The surface that this nanobody covers takes in the target's N-terminal stretch, a strand running into a short helix, and another helix and strand near the C-terminus. The target is a ferrous iron transporter FeoA-like domain-containing protein from Halobacteriaceae, possibly just one domain of it. Nothing here is measured: the structures come from models, and the effects on binding are predicted by evaluating those modelled interfaces.

Target sequence: MNSSEESGTVVAEMEAGQTGRIERVGAEIRKQVTSMGVRPGQELEFHTKQPFNGPVVVSVGHSMTSLSREYARQIIVSLE

Starting nanobody: QVQLVETGGGLVQAGGSLRLSCAASGRTISGYIMAWFRQAPGTEREFVALIYTDGGTKYADSVKGRFVISRDNDKNMAYLQMNSLKSEDTAIYYCGAKDARDVDYLYEPDGYQYWGQGTQVTVSS

Predicted starting complex, target first:
Amino acid sequence: MNSSEESGTVVAEMEAGQTGRIERVGAEIRKQVTSMGVRPGQELEFHTKQPFNGPVVVSVGHSMTSLSREYARQIIVSLE
Amino acid sequence: QVQLVETGGGLVQAGGSLRLSCAASGRTISGYIMAWFRQAPGTEREFVALIYTDGGTKYADSVKGRFVISRDNDKNMAYLQMNSLKSEDTAIYYCGAKDARDVDYLYEPDGYQYWGQGTQVTVSS
Repeated sequence: MNSSEESGTVVAEMEAGQTGRIERVGAEIRKQVTSMGVRPGQELEFHTKQPFNGPVVVSVGHSMTSLSREYARQIIVSLE
Repeated sequence: QVQLVETGGGLVQAGGSLRLSCAASGRTISGYIMAWFRQAPGTEREFVALIYTDGGTKYADSVKGRFVISRDNDKNMAYLQMNSLKSEDTAIYYCGAKDARDVDYLYEPDGYQYWGQGTQVTVSS
């Protein structure tokens, strides 16, 4: 489809209770987050964001995990 | 549709400081990653610093600890504070913007959609 305009929602900017399907993961972090189940096609549920640039807590598939804010800035979901 | 204009360049002695400003118009920068790149004659435009929408930052190794990128979304501005300047910092400095949802090519000029015309920084010994 049209590649000149980006779509989706940055995980770091999600709100509690939102869910979405992971569409893109930044190349820089791909190796590190793949072992945590973070890859395109997986479902992500946003739970909470810790203050002061702290990590975000999400569920990916059936596992709850904590993502650094740096990683969360590079994961894009399509909200459901 | 985003216009960027850099100001604040000039001539400065080694060890000195300058603050660059990047004024954006056309759209708010709140959804954009803002970055500074620089280009010396005969070289490719190289990454200096970026700042995410939430204030998180990244720096090239050559400027870490000396340069500070910042943003003010209310004023639609990005800034680059340059301290402890060296002759190697002499270049044209460009402000760039990219959609925050475009998560690749963060450190490459080709990853940025909008550019200013640049401002010259010259560091004399």

Residues are numbered sequentially along each chain, not by an antibody scheme. Each round makes swaps in the incumbent, the best binder so far, and is compared with it.

What happens when D102A+D104L+Y107L goes into the binder's CDR3?

The variant ranks far worse, and no reliable pose emerges. In the incumbent, Asp104 hydrogen-bonds to the backbone of the target's Ala27, and Tyr107 both packs against and hydrogen-bonds to the target's Glu28. Leucine side chains can make neither bond, a plausible cause. The binder's Asp102 has no steady contact to lose.

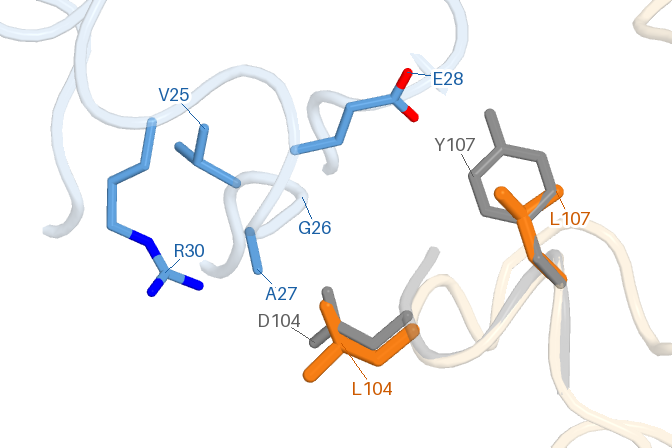
D104L and Y107L overlaid on the earlier pose near target Ala27 and Glu28, with old side chains gray, new ones orange and target residues blue. These views use one predicted model apiece and draw its polar contacts as dashes; the text follows the consensus of the predictions, so the two can differ.

How does Y52N+L106K+Y107H fare?

It is predicted to bind far more weakly, with its placement uncertain. The binder's Tyr52, in CDR2, loses the ring that rests on the target's Arg73, and Tyr107 trades its ring at target Glu28 for a smaller one. Binder Leu106 only grazes the target beforehand, so shrinking the aromatic residues may matter more.

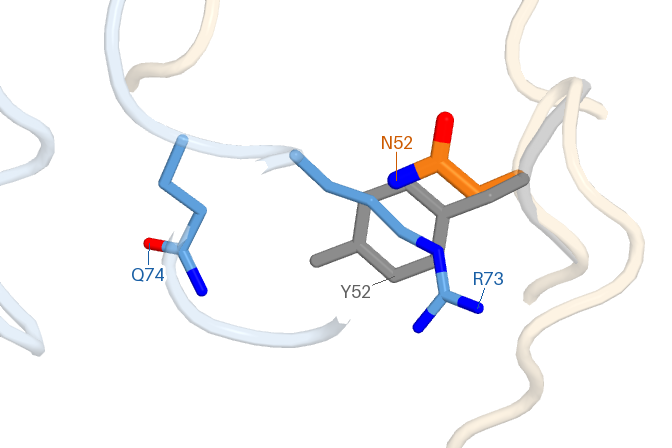
Y52N superimposed on the earlier pose, beside target Arg73 and Gln74.

What about Y52L+D104T?

This pair also ranks far lower and cannot be placed with confidence. At binder position 52, leucine is hydrophobic but lacks a flat face to lay against the target's Arg73. At 104, threonine is polar but uncharged, and may not reproduce aspartate's bond to the backbone of target Ala27.

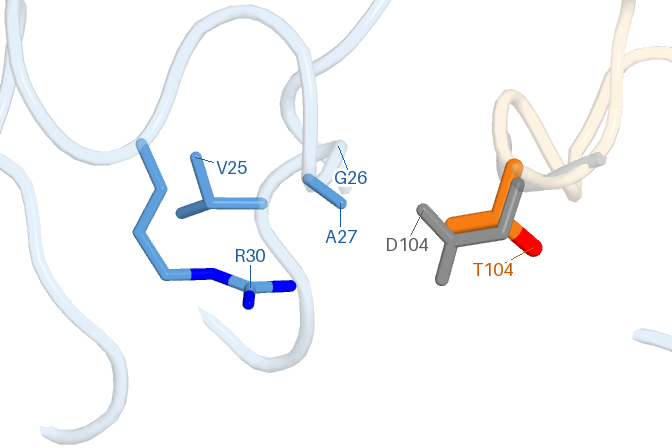
D104T overlaid on the earlier pose, near target Gly26, Ala27 and Arg30.

Where does R101V+V103L+D104Y land?

It ranks far worse, without a dependable pose. In the incumbent's CDR3, Arg101 lies along the target's Glu6 and Ser7 and bonds to the Glu6 backbone, while Val103 nestles against target Gly26, Gln74 and Ile76. Shortening the arginine while enlarging both Val103 and Asp104 probably spoils the loop's fit.

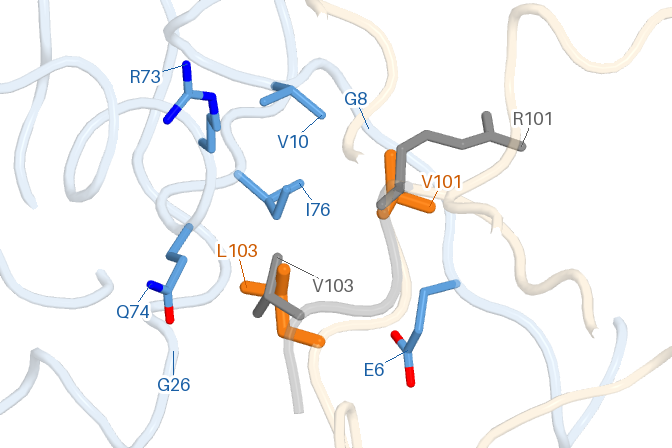
R101V and V103L, with target Glu6, Gly26, Gln74 and Ile76.

What comes of Y52L+R101E+Y107L?

Predicted binding is far weaker, and the pose is unresolved. The binder gives up the rings that meet the target's Arg73 and Glu28. Its position 101 also turns from positive to negative where it lies beside target Glu6, which could add repulsion.

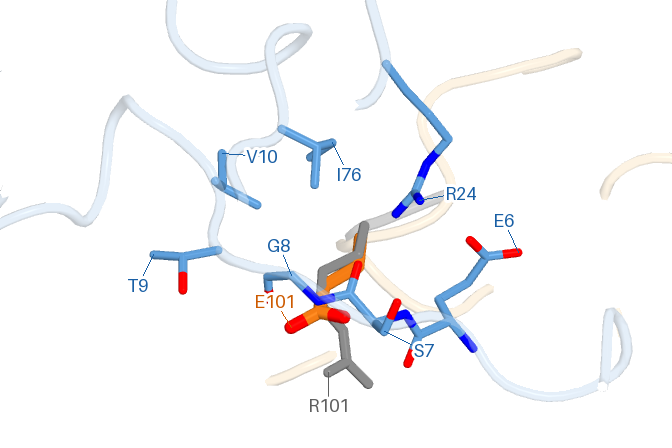
R101E set onto the earlier pose, alongside target Glu6, Ser7 and Arg24.

How does CDR2 respond to D54V+G56Y?

The design ranks far lower, again with no trustworthy pose. The binder's Asp54 forms a salt bridge with the target's Arg73, which valine cannot do. Binder Gly56 just brushes the same arginine, and a tyrosine there might crowd it.

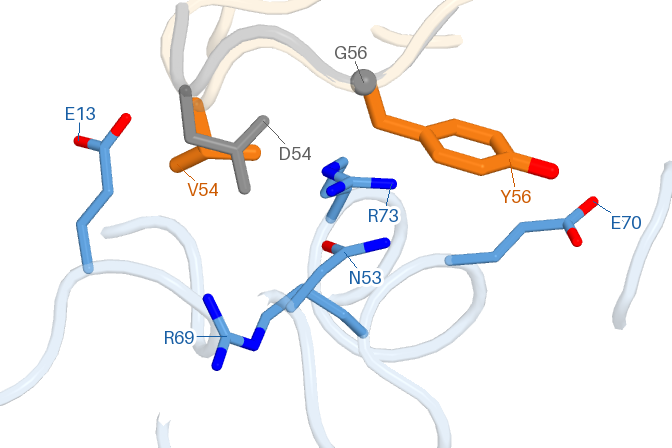
D54V and G56Y overlaid on the earlier pose, near target Glu13, Arg69 and Arg73.

What does L106Q+Q113R do in CDR3?

It ranks better and becomes the incumbent. Where the binder's Leu106 only skims the target's Glu28 and Gln74, glutamine offers an amide that hydrogen-bonds to Glu28. Binder Asp104 also settles against target Gly26 and Ala27. Position 113 has no steady contact before or after, so the contacts leave its share unexplained.

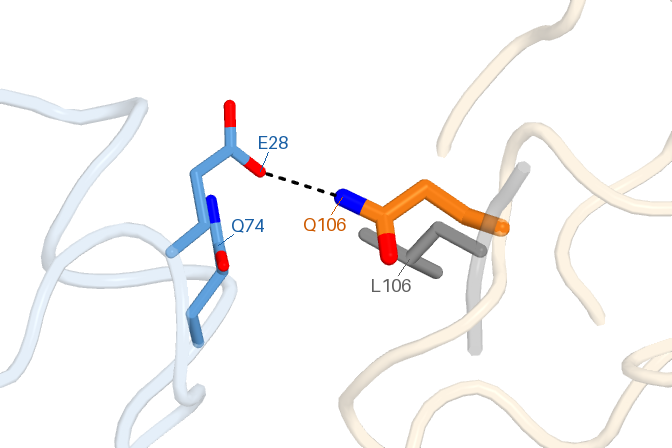
L106Q beside target Glu28 and Gln74.

How does K58R+Y107F compare?

It ranks worse, so the incumbent stays. In CDR2, Lys58 already pairs with the target's Glu70, and arginine extends that pairing to Glu28. Binder position 107 hardly reaches target Glu28 with either ring. However, the binder's Asp104 stops packing on target Gly26 and Ala27, which may outweigh the added salt bridge.

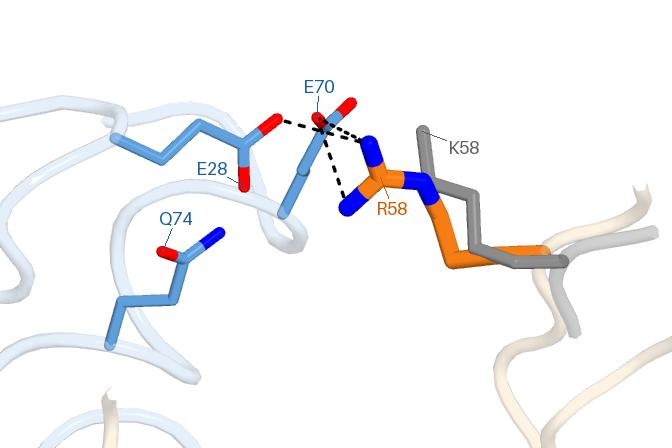
K58R with target Glu28, Glu70 and Gln74.

What is the effect of Y52G+R101K+V103I?

The variant is predicted to bind far more weakly and has no settled pose. Glycine at binder position 52 leaves no side chain to cover the target's Arg73. The CDR3 swaps look milder, but lysine lacks arginine's broad head along target Glu6 to Gly8, and isoleucine adds bulk where valine fits by target Gly26.

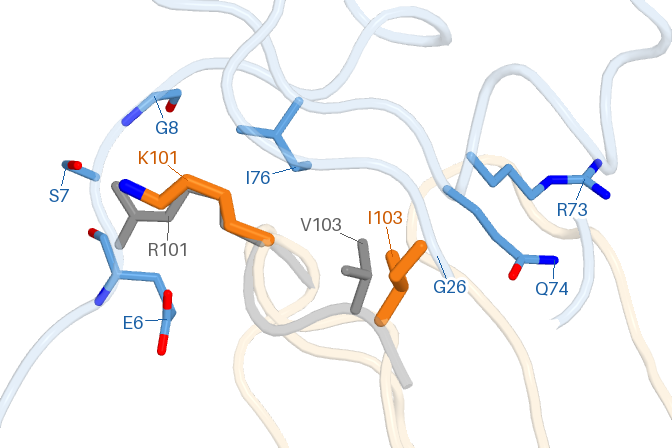
R101K and V103I superimposed on the earlier pose, near target Glu6, Gly26 and Ile76.

And Y52N+V103E+D104T?

This one ranks far worse, with no convincing placement. Besides removing the binder's ring from target Arg73 and its carboxylate from the target Ala27 backbone, it puts a charge where Val103 touches the target's Gly26, Gln74 and Ile76. Such a partly nonpolar spot is likely to suit glutamate poorly.

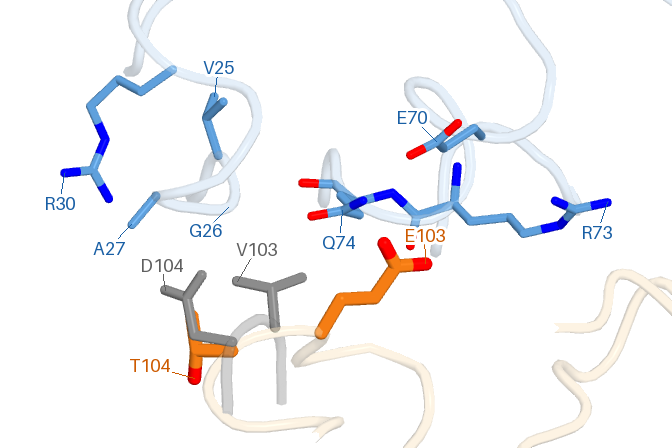
D104T and V103E overlaid on the earlier pose, near target Gly26, Ala27 and Gln74.

What follows from D54P+Y114R?

The design ranks far lower. The binder's Asp54 sits near the like charge of target Glu13, but in return forms salt bridges with target Arg69 and Arg73. Proline gives these up, and neighbouring Thr53 loses its hydrogen bond to Glu13. In CDR3, the new Arg114 merely brushes the target's Met1. The lost CDR2 bonds seem the likelier cause.

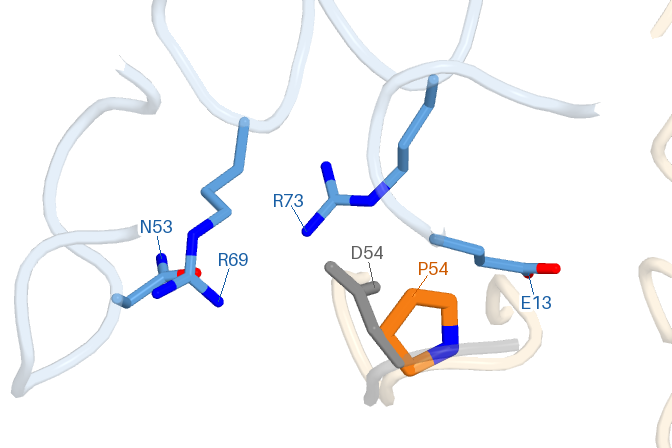
D54P among target Glu13, Arg69 and Arg73.

How does A100K+Q106L+D110E turn out?

It is predicted to bind more tightly and takes over as the incumbent. In CDR3, Ala100 scarcely reaches the target, whereas lysine lays its chain against target Val10 and forms a salt bridge with Glu13. The restored Leu106 exchanges the bond to target Glu28 for packing on Gln74, and position 110 stays without steady contact. Binder Lys58 loses its bridge to target Glu70. Lys100 is an appealing explanation for the gain, though it is never introduced alone.

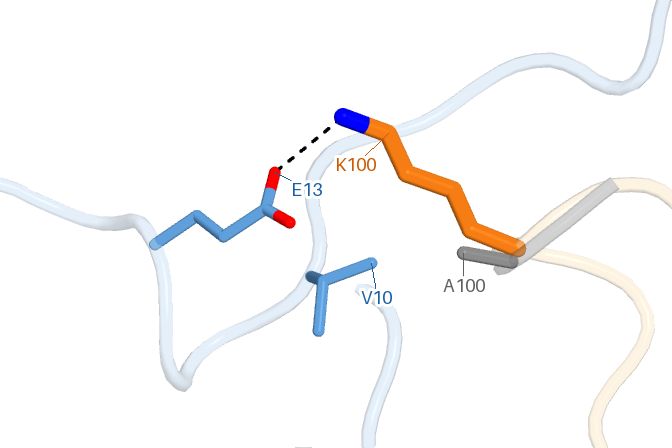
A100K next to target Val10 and Glu13.

What does Y52N+D99I bring?

It ranks far worse, and its pose is uncertain. The binder's Tyr52 again loses the ring that covers target Arg73. In CDR3, Asp99 rests against the target's Glu6, and isoleucine would put a branched, oily group by that polar stretch. Either swap could be responsible.

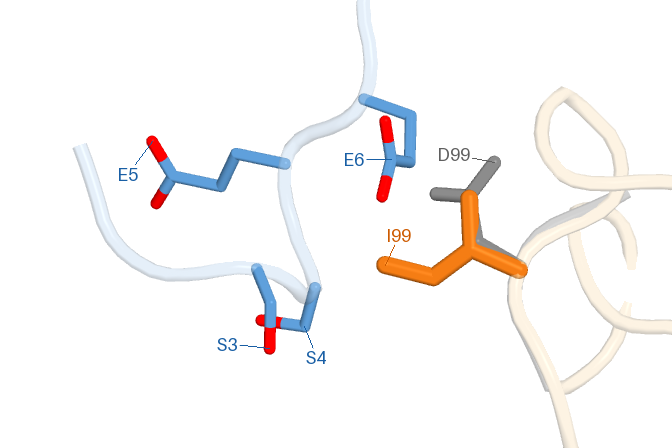
D99I set onto the earlier pose, beside target Ser3 through Glu6.

What does K58R+Y107F do on the present incumbent?

This time it ranks higher, and both swaps are carried forward. Here the binder's Lys58 is only in glancing contact, so arginine brings fresh salt bridges to the target's Glu28 and Glu70. Phe107 keeps tyrosine's packing on Glu28 without the hydrogen bond. Binder Asp104 gains a bridge to target Arg30, while binder Arg27 loses one to target Glu5. The pair may help now because it restores a missing link to Glu70, which the earlier incumbent already had.

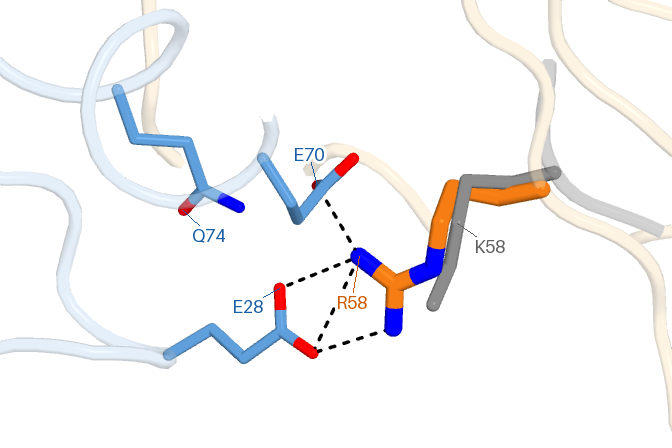
K58R alongside target Glu28, Glu70 and Gln74.

What is the result of K100S+D104G?

Predicted binding is far weaker. Serine at binder position 100 is too short to keep lysine's packing on target Val10 or its bridge to Glu13. Glycine at 104 gives up the bond to the target's Ala27 backbone and the bridge to Arg30. Binder Arg101 also loses packing, suggesting that CDR3 loosens more widely.

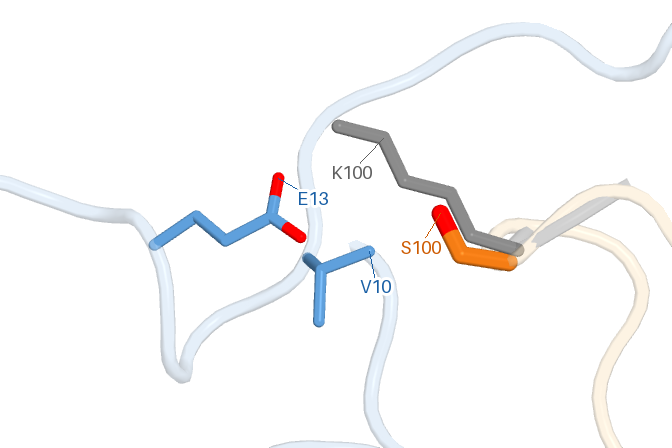
K100S near target Val10 and Glu13.

How about Y52F+V103A?

It ranks far lower, and the binder shifts on the target. Phe52 still lies on the target's Arg73 but loses tyrosine's packing and hydrogen bond with Glu70. Ala103 keeps contact with target Gln74 yet no longer packs on Gly26 or Ile76. A hydroxyl and a little bulk may thus help fix the pose, though their effects cannot be separated.

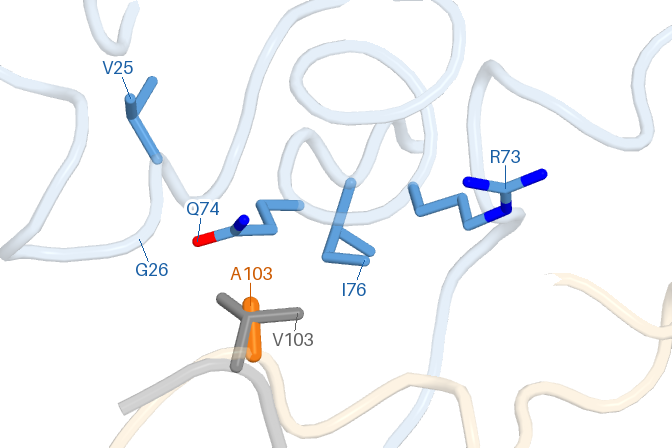
V103A with target Gly26, Gln74 and Ile76.

Where does T53I+Y114H leave the design?

It ranks worse than the incumbent. The hydroxyl of the binder's Thr53 hydrogen-bonds to target Glu13, and isoleucine, with no such group, makes only faint contact. His114 grazes the target's Ser3, and binder Arg113 loses the salt bridge it now has with target Glu5. Both polar losses may contribute.

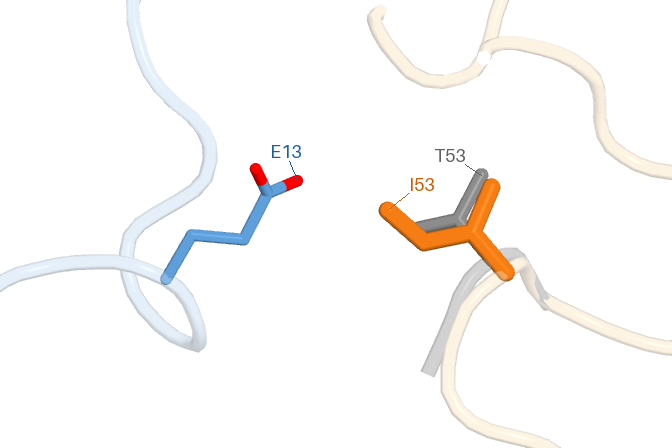
T53I beside target Glu13.

What happens with R27N+Y52E+R58N?

The variant is predicted to bind far more weakly, with no reliable pose. In CDR1, Arg27 bonds to the backbone of the target's Met1, which asparagine may be too short to reach. In CDR2, the swaps remove the positive charge facing target Glu28 and Glu70 and put an acid where tyrosine meets Glu70, probably turning attraction into repulsion.

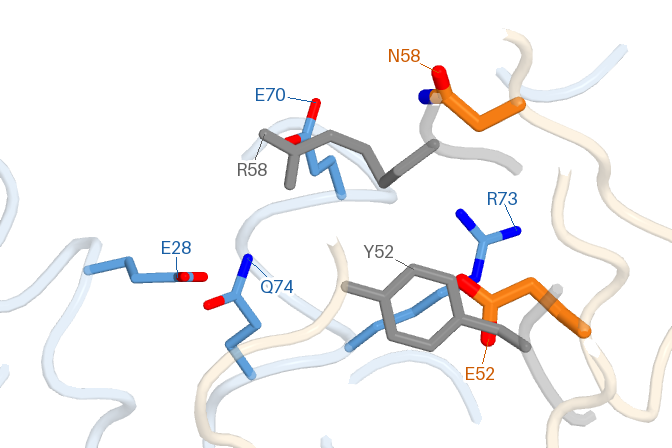
Y52E and R58N near target Glu28, Glu70 and Arg73.

The best design overall is the incumbent from round 14, which differs from the start by K58R+A100K+Y107F+D110E+Q113R. It ranks far better than the starting nanobody, and its interface is modelled with confidence.

Final sequence: QVQLVETGGGLVQAGGSLRLSCAASGRTISGYIMAWFRQAPGTEREFVALIYTDGGTRYADSVKGRFVISRDNDKNMAYLQMNSLKSEDTAIYYCGAKDKRDVDYLFEPEGYRYWGQGTQVTVSS

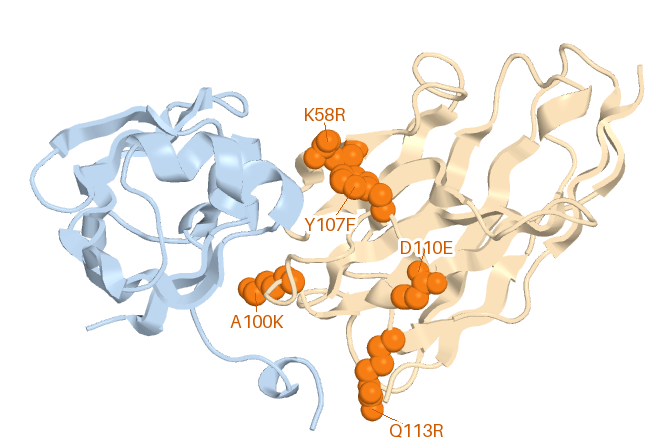
The whole final complex, with the target pale blue, the binder pale orange and side chains that differ from the start as orange spheres.

What does this target want from a binder?

The predictions favor long, positive side chains facing its glutamates: binder Arg58 at target Glu28 and Glu70, Lys100 at Glu13 and Val10, and Arg101 along Glu6 to Gly8, with Arg113 reaching Glu5. The target's arginines call for acids, with binder Asp54 at Arg73 and Asp104 at Arg30 and the Ala27 backbone.

They also favor tyrosine at binder position 52, covering target Arg73 and bonding to Glu70, and a small hydroxyl at 53 for target Glu13. Valine at 103 suits the patch formed by target Gly26, Gln74 and Ile76. At 107, a ring against target Glu28 appears more useful than its hydroxyl, while 106 accommodates leucine or glutamine.

Avoid stripping these complementary charges, placing new acids against the target's glutamates, or resizing binder Val103. Every variant that replaces the binder's Tyr52, Asp54, Arg101, Val103 or Asp104 ranks far worse, although each carries other swaps too, so the case for any single position remains an inference.